Designing a minibinder against RecR

The target was the bacterial recombination protein RecR: MPNYPDSLARLIQGLKKLPGIGTKTAERLAFHLIKLSRDEALQLAQSIADIKKNLVNCSTCFNFTERDPCPICSDAQRDKSLVCVVEQPKDLMAFEKAGEFKGVYHCLLGHVALLEGIGPEVLTIEPLLKRVQKGGIKEVIIATNPDLEGEGTASYLRDVLAPACRKTHTRITRIARGVPAGAEIENVSQAILADALSGRRDFDD

The starting binder was: GLEELKQELLEELAKIKKEFDKYSGGNDPESRKIVRDLYKRFEKVWLKAEKNGFFDYDRMDRLLFSLLRAFMRVFAAYLQQ

In silico complex, binder last:
Amino acid sequence: MPNYPDSLARLIQGLKKLPGIGTKTAERLAFHLIKLSRDEALQLAQSIADIKKNLVNCSTCFNFTERDPCPICSDAQRDKSLVCVVEQPKDLMAFEKAGEFKGVYHCLLGHVALLEGIGPEVLTIEPLLKRVQKGGIKEVIIATNPDLEGEGTASYLRDVLAPACRKTHTRITRIARGVPAGAEIENVSQAILADALSGRRDFDD
Amino acid sequence: GLEELKQELLEELAKIKKEFDKYSGGNDPESRKIVRDLYKRFEKVWLKAEKNGFFDYDRMDRLLFSLLRAFMRVFAAYLQQ
Repeated sequence: MPNYPDSLARLIQGLKKLPGIGTKTAERLAFHLIKLSRDEALQLAQSIADIKKNLVNCSTCFNFTERDPCPICSDAQRDKSLVCVVEQPKDLMAFEKAGEFKGVYHCLLGHVALLEGIGPEVLTIEPLLKRVQKGGIKEVIIATNPDLEGEGTASYLRDVLAPACRKTHTRITRIARGVPAGAEIENVSQAILADALSGRRDFDD
Repeated sequence: GLEELKQELLEELAKIKKEFDKYSGGNDPESRKIVRDLYKRFEKVWLKAEKNGFFDYDRMDRLLFSLLRAFMRVFAAYLQQ
């Protein structure tokens, strides 16, 4: 182990806590930070401090926000009757980058992982149920990942939400699997093709 | 080949379902452990089906999702106690 000065050693150890950052990468980043101007380095430090000080989960949808309700929940142009349920705020941002969704979101802040002991009680499911029970929601789109944990979470959500959704006349839907843009049909998996055909829509929709 | 693998997975799912039906009504520690072990076996089948594109078959899809739903209901019941 190199005998670094204390502050450099602490910085390297802190950087190593980040996912995907090993010792060599942390050292390279730390030395780069030393070479930055004082102002540039302190700006980065302040940005880290600011997210820890100011960033919270929206009390309505649990997205990342500095103002509650978040900008999406506060947007008068959004269709608040259409709620897309995602696992994490980063999934919500993927839908926002696509730019086609006009409704609002709900972030579960995870998925059910039964073998890891993560049950549905640690997710924001009860707040979502209360959102549905208040009325005014016409559709809940379950957009958890199309994998075992995401499908298990979707199945659980459907069962929990169904009684309230019947009373409030709320549709529960599951995000369709689709053929990626630019793909050649012959190269797309059979599961995706079957889901894409099943989820086909009228040409003018 | 892929047809033989699919048949092996269907047979494993049937075994898992049979054991699940036998133990899923219990809430004692032994029944819960057995159901968790069955879920581990189910996960392996799920991942193999996913990797090999078997989710496009009506029969296997229905069994995979119906078992997943059944597992989720039992685990939810364990948490309610």

All structures and effects on binding here were computed, not measured, and may be mistaken.

The first candidate changed the binder's third helix with D61→E/M72→Y/L79→R. D61 had no stable partner, M72 lay against target V112, L114 and G152, and L79 against target P120. Predicted affinity was higher, and this became the current lead. Y72 kept the same neighbours, while E61 and R79 formed salt bridges with target R177 and E121, respectively. These charge pairs may explain the gain.

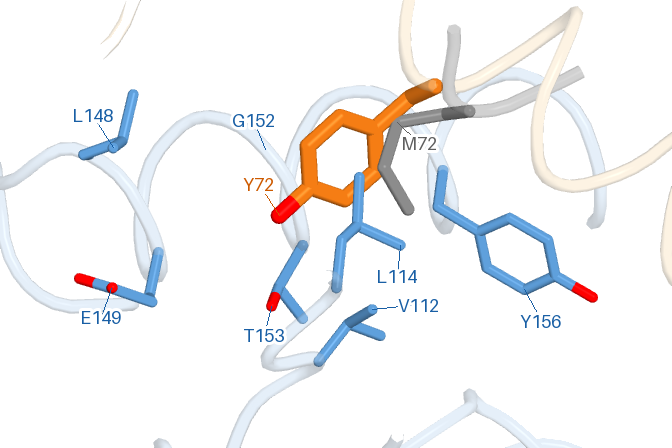
M72→Y near target V112, L114 and G152, with the old side chain gray, the new one orange and target residues blue. These views use one predicted model apiece and draw its polar contacts as dashes; the description keeps to bonds found in a majority of the models.

Next came R36→L/E50→D/D56→Y/L68→E. R36 grazed target L115, E50 met target A181, D56 in a loop brushed target R177, and L68 rested on target E151 and G152. Computed binding went down sharply, and no reliable complex emerged. A carboxylate at 68, pressed against acidic target E151, was a plausible culprit.

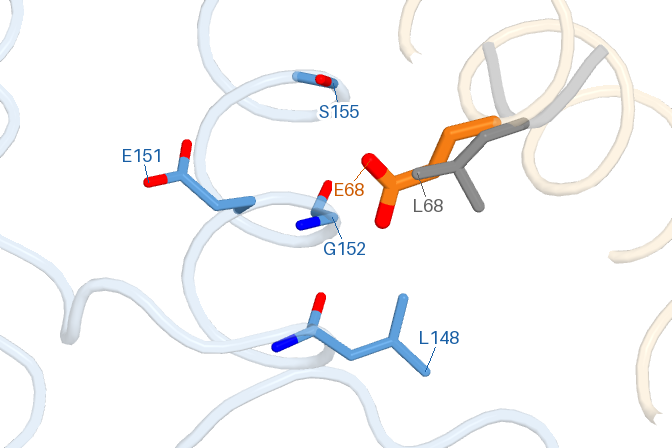
L68→E beside target L148, E151 and G152.

Y39→F/E61→D/F65→K/R79→M altered both new salt bridges, along with Y39 on target L114 and L115 and F65 on target E151. It was a poorer predicted binder. F39 held its contacts, but K65 scarcely reached E151, M79 settled on target G119, and both bridges vanished, probably contributing to the decline.

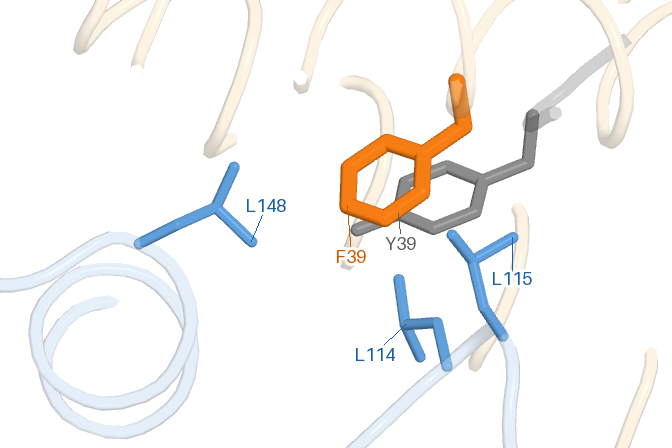
Y39→F beside target L114, L115 and L148.

In W46→Y/E50→Y/R69→T, the second helix's tryptophan had covered target D147, L148 and E151, while E50 touched target A181 and R69 skimmed target S155. The set was predicted to be very harmful. The binder could not be placed with confidence, perhaps because tyrosine could not replace the broad indole ring.

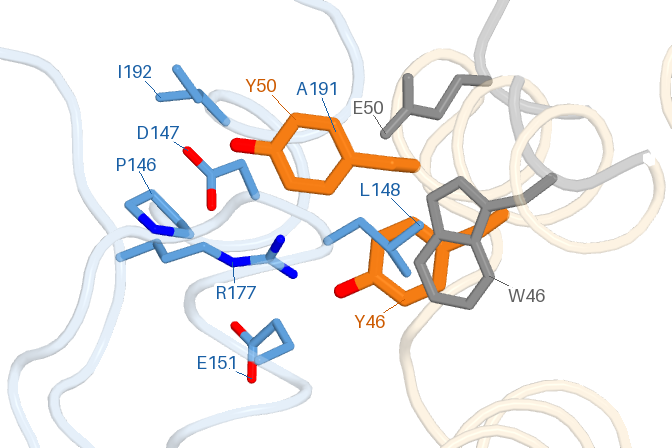
W46→Y/E50→Y near target D147, L148 and E151.

R79→K alone exchanged the arginine paired with target E121 for another positive residue. Predicted affinity was lower. Lysine still made the salt bridge, so the contacts did not explain the drop, although arginine's flat guanidinium group offers more ways to hydrogen bond.

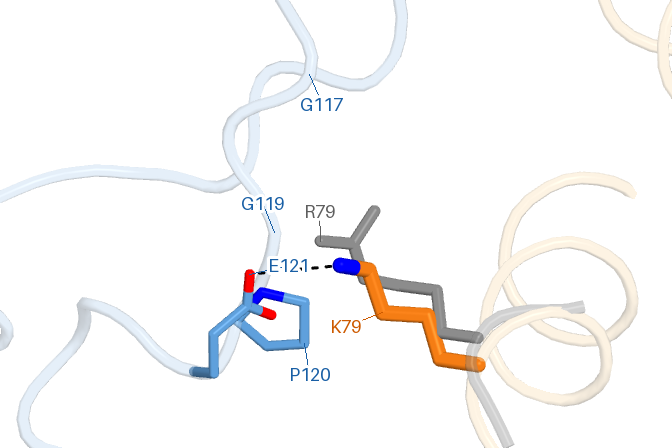
R79→K near target G117, P120 and E121.

K40→L/F55→Y/E61→N/L68→Y followed. K40 had leaned on target L115, the F55 backbone and E61 both engaged target R177, and L68 sat on target E151 and G152. Computed binding fell steeply, leaving no trustworthy arrangement. Tyrosine may have been too bulky so near the target helix, though the other changes could share the blame.

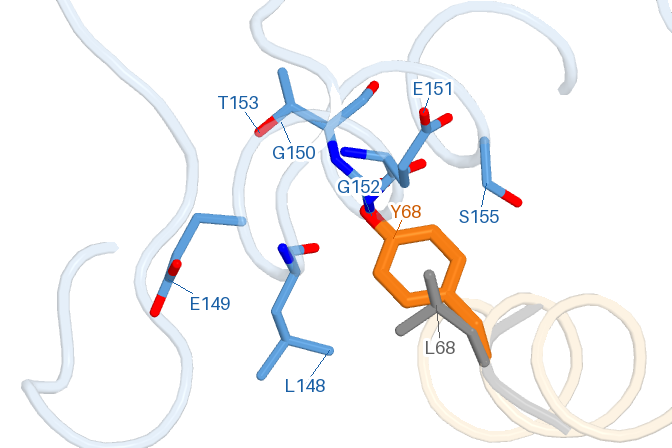
L68→Y overlaid on the current lead's pose, near target E151 and G152.

R69→D/Y72→N/R73→K replaced the light contact with target S155, the ring on target V112, L114 and G152, and an arginine that bridged to target D159 near positive target R158. This was predicted to be harmful. D69 bonded with target S155 and R158, and N72 with the G152 backbone, but K73 found no lasting partner and binder A76 left target Y156. The new polar bonds apparently could not repay the lost packing and bridge.

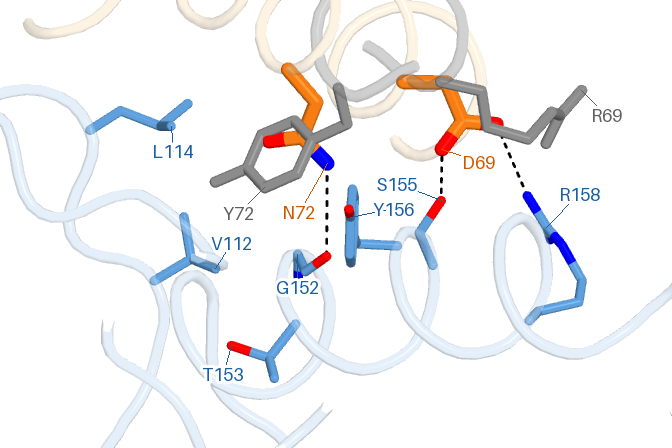
R69→D/Y72→N near target G152, S155 and R158.

R36→F put a ring where the second helix had only grazed target L115. It was predicted to be harmless but no help, and was not kept. F36 packed against that leucine, suggesting that extra contact there counted for little by itself.

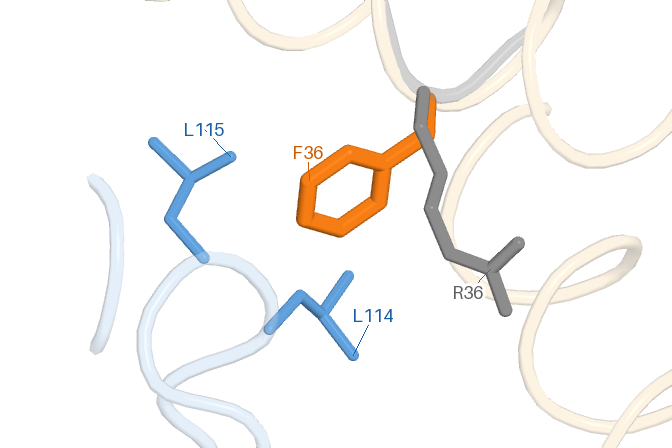
R36→F beside target L114 and L115.

Another candidate carried D56→T/Y72→W/R73→E/F75→W. D56 had brushed target R177, Y72 and F75 shared target L114, and R73 paired with target D159. Predicted affinity was much lower. T56 gained packing and backbone bonds around target V188, and both tryptophans met L114, with W72 also reaching target Y156, but E73 lost the bridge. Charge reversal or crowding by the larger rings may have outweighed the added contacts.

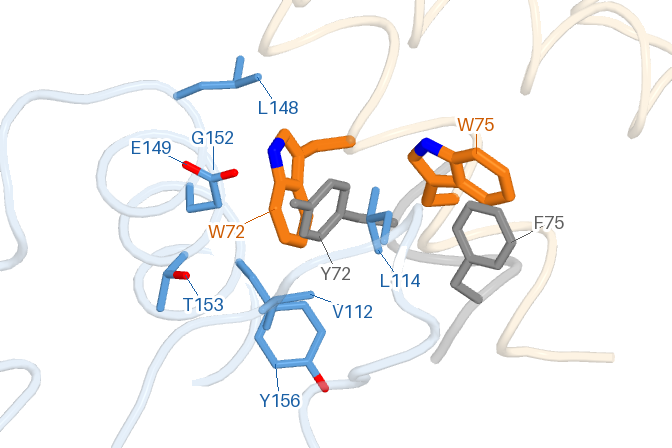
Y72→W/F75→W near target V112, L114 and Y156.

W46→R/F55→W/F65→Y/Y72→L changed aromatic residues that touched, in order, target L148, R177, E151 and L114, among others. The result was a far poorer predicted binder with no dependable docking position. Removing the rings at 46 and 72 plausibly stripped away important nonpolar surface.

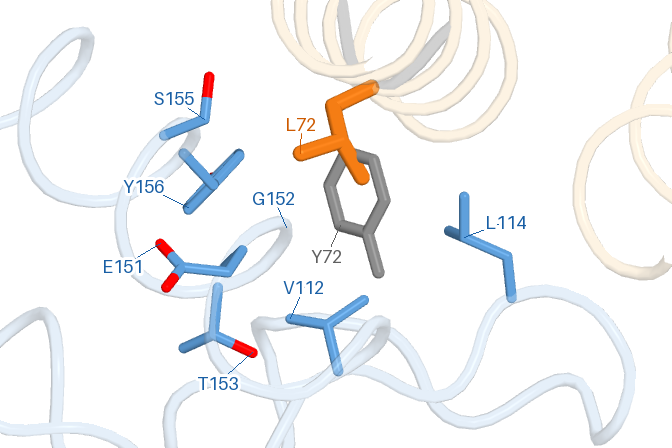
Y72→L overlaid on the current lead's pose, near target V112, L114 and G152.

With F42→I/E50→F/F75→L, the outgoing residues had rested on target L148, A181 and L114, respectively. Computed binding dropped a long way, and the binder's placement became uncertain. The smaller side chains at 42 and 75 may have left the target leucines poorly covered, or the ring at 50 may not have fitted.

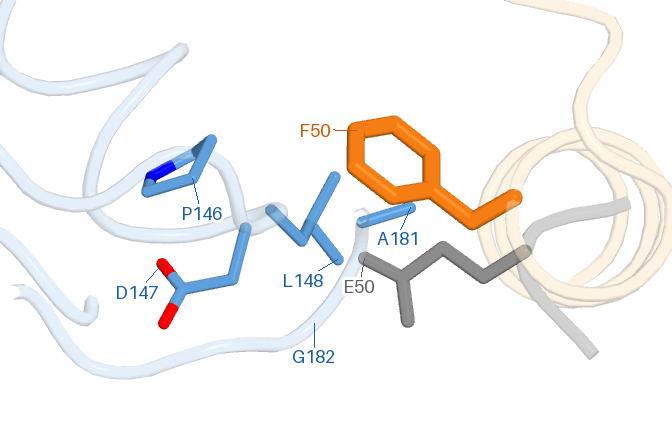
E50→F near target D147, A181 and G182.

R36→Y/Y39→F/E43→K/F65→L involved two residues by target L115, a glutamate on target L148 close to negative target E149, and the ring on target E151. Predicted affinity was essentially unchanged, so the current lead stayed. Y36 bonded to the L115 backbone, K43 bridged to E149, and F39 and L65 kept their neighbours. Shrinking residue 65 may have cancelled a gain from better charge matching.

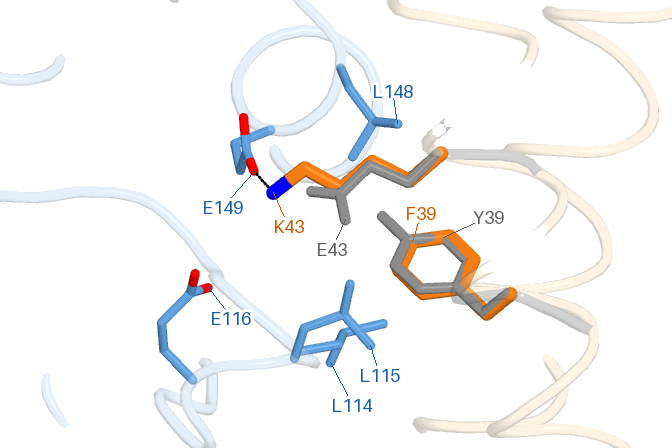
Y39→F/E43→K near target L115, L148 and E149, with the old binder overlaid on the new pose.

R69→L made the residue skimming target S155 nonpolar. It was predicted to be strongly harmful. L69 packed on the serine, but binder R73 lost its bridge to target D159 and binder A76 parted from target Y156. R69 may therefore have mattered indirectly, by helping to seat the third helix.

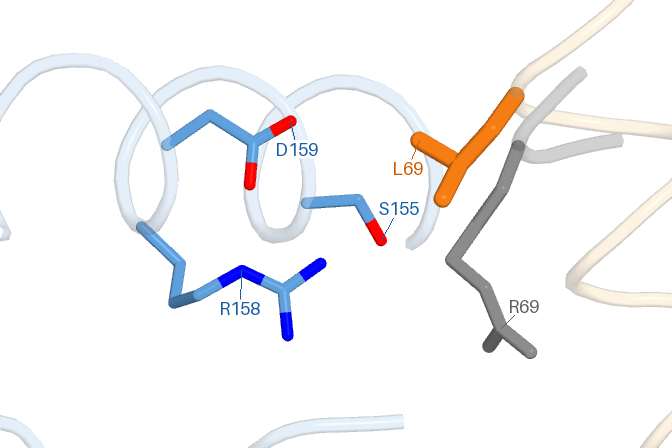
R69→L near target S155, R158 and D159.

A76→I enlarged the small side chain facing target Y156. Computed binding went up, making this the current lead. I76 spanned target P120 and Y156, probably filling space that alanine had left empty. Elsewhere, binder L68 regained target L148, and binder E50 and R79 bonded to the backbones of target G182 and G117.

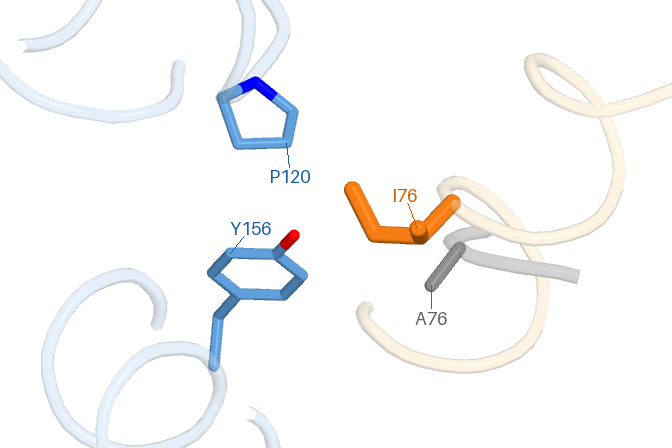
A76→I beside target P120 and Y156.

R36→M/E43→H/Y72→M was built on that design, where R36 lay on target L115, E43 on target L148, and Y72 hydrogen bonded to the backbone of target V112. Computed binding held about level, and the changes were dropped. M72 kept the packing without the bond, H43 added target L115, M36 made only glancing contact, and binder R79 lost its backbone bond. Easing the repulsion from target E149 may have offset these losses.

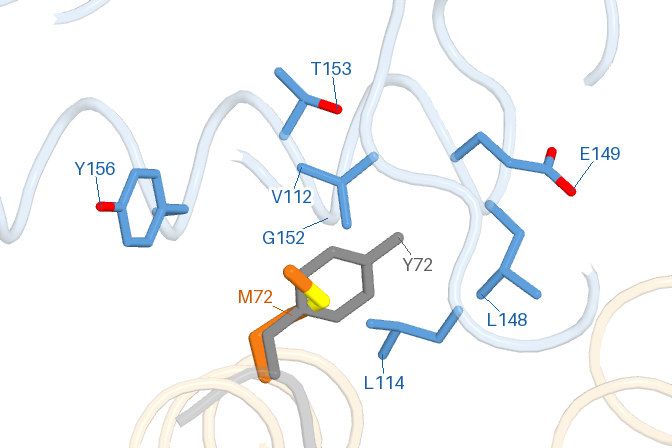
Y72→M near target V112, L114 and G152.

Y39→M/E43→F/F75→I/R79→S replaced two rings on target L114, the glutamate on target L148, and the arginine engaging target G117, G119 and E121. Predicted affinity declined. M39 and I75 retained their partners and F43 touched target L114, L115 and L148, but S79 held nothing steadily. Serine was probably too short to do arginine's work.

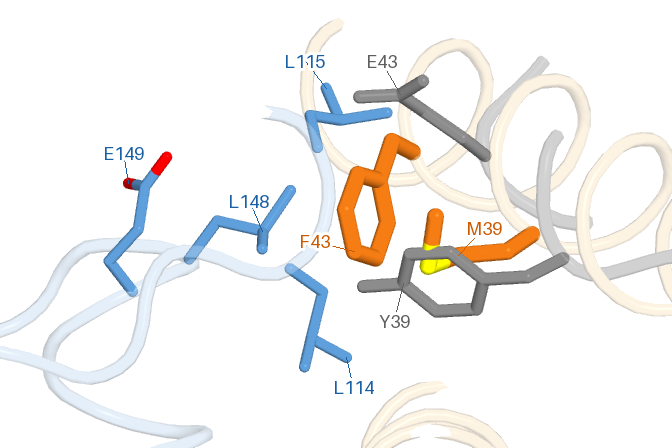
Y39→M/E43→F near target L114, L115 and L148.

In R36→F/Y39→F/E43→K/D58→K, R36 and Y39 had shared target L115, E43 sat near target E149, and D58 had no regular contact. The combination was predicted to be helpful and became the current lead. F36 stayed on L115, F39 extended to target L148, and K43 bridged to E149, while K58 stayed free and binder E61 lost target R177. Turning repulsion into attraction likely contributed, but K43 and F39 had appeared together before without a net gain, so no single change could be credited.

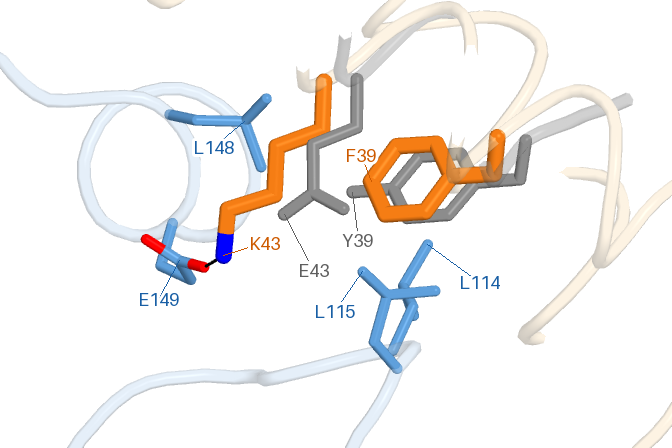
Y39→F/E43→K near target L114, L148 and E149.

K40→W/W46→K/F75→I/R79→T changed the lysine on target L115, the tryptophan over target D147, L148 and E151, the ring on target L114, and the arginine paired with target E121. It was a much poorer predicted binder, with no credible bound structure. Every candidate that replaced W46 fared this way, hinting that its ring mattered more than a positive charge near those acids, though it was never changed alone.

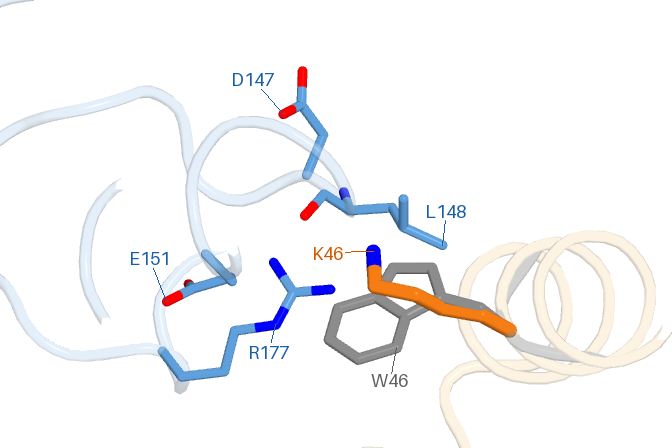
W46→K overlaid on the current lead's pose, near target D147, L148 and E151.

The best design overall carried R36→F/Y39→F/E43→K/D58→K/D61→E/M72→Y/A76→I/L79→R, with a confidently modelled interface and far higher predicted affinity than the start. Its sequence was: GLEELKQELLEELAKIKKEFDKYSGGNDPESRKIVFDLFKRFKKVWLKAEKNGFFDYKRMERLLFSLLRAFYRVFIAYRQQ

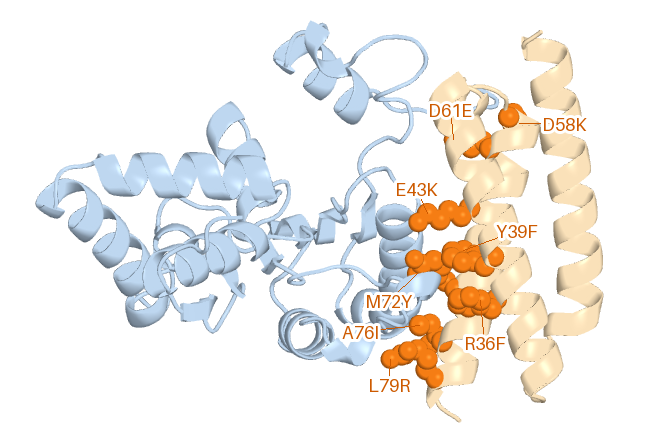
The final complex, with the target pale blue, the binder pale orange and side chains that differ from the start as orange spheres.

Against RecR, the predictions favored a nonpolar face built from the binder's second and third helices. Aromatic F39, F42, W46 and F75 covered target L114, L115 and L148, with F65 and L68 against target E151. Position 72 suited tyrosine or methionine over target V112 and G152. The clearest single gain came from isoleucine at 76, against target P120 and Y156.

Around that face, the predictions favored positive residues opposite the target's acids: K43 with E149, R73 with D159, and arginine rather than lysine at 79 with E121. They also favored keeping binder R69, despite its slight direct contact. On the weaker evidence of combined changes, they argued against replacing W46, shrinking F42 or F75, putting charge or bulk at 68, and trading the bridges at 73 or 79 for extra contacts elsewhere.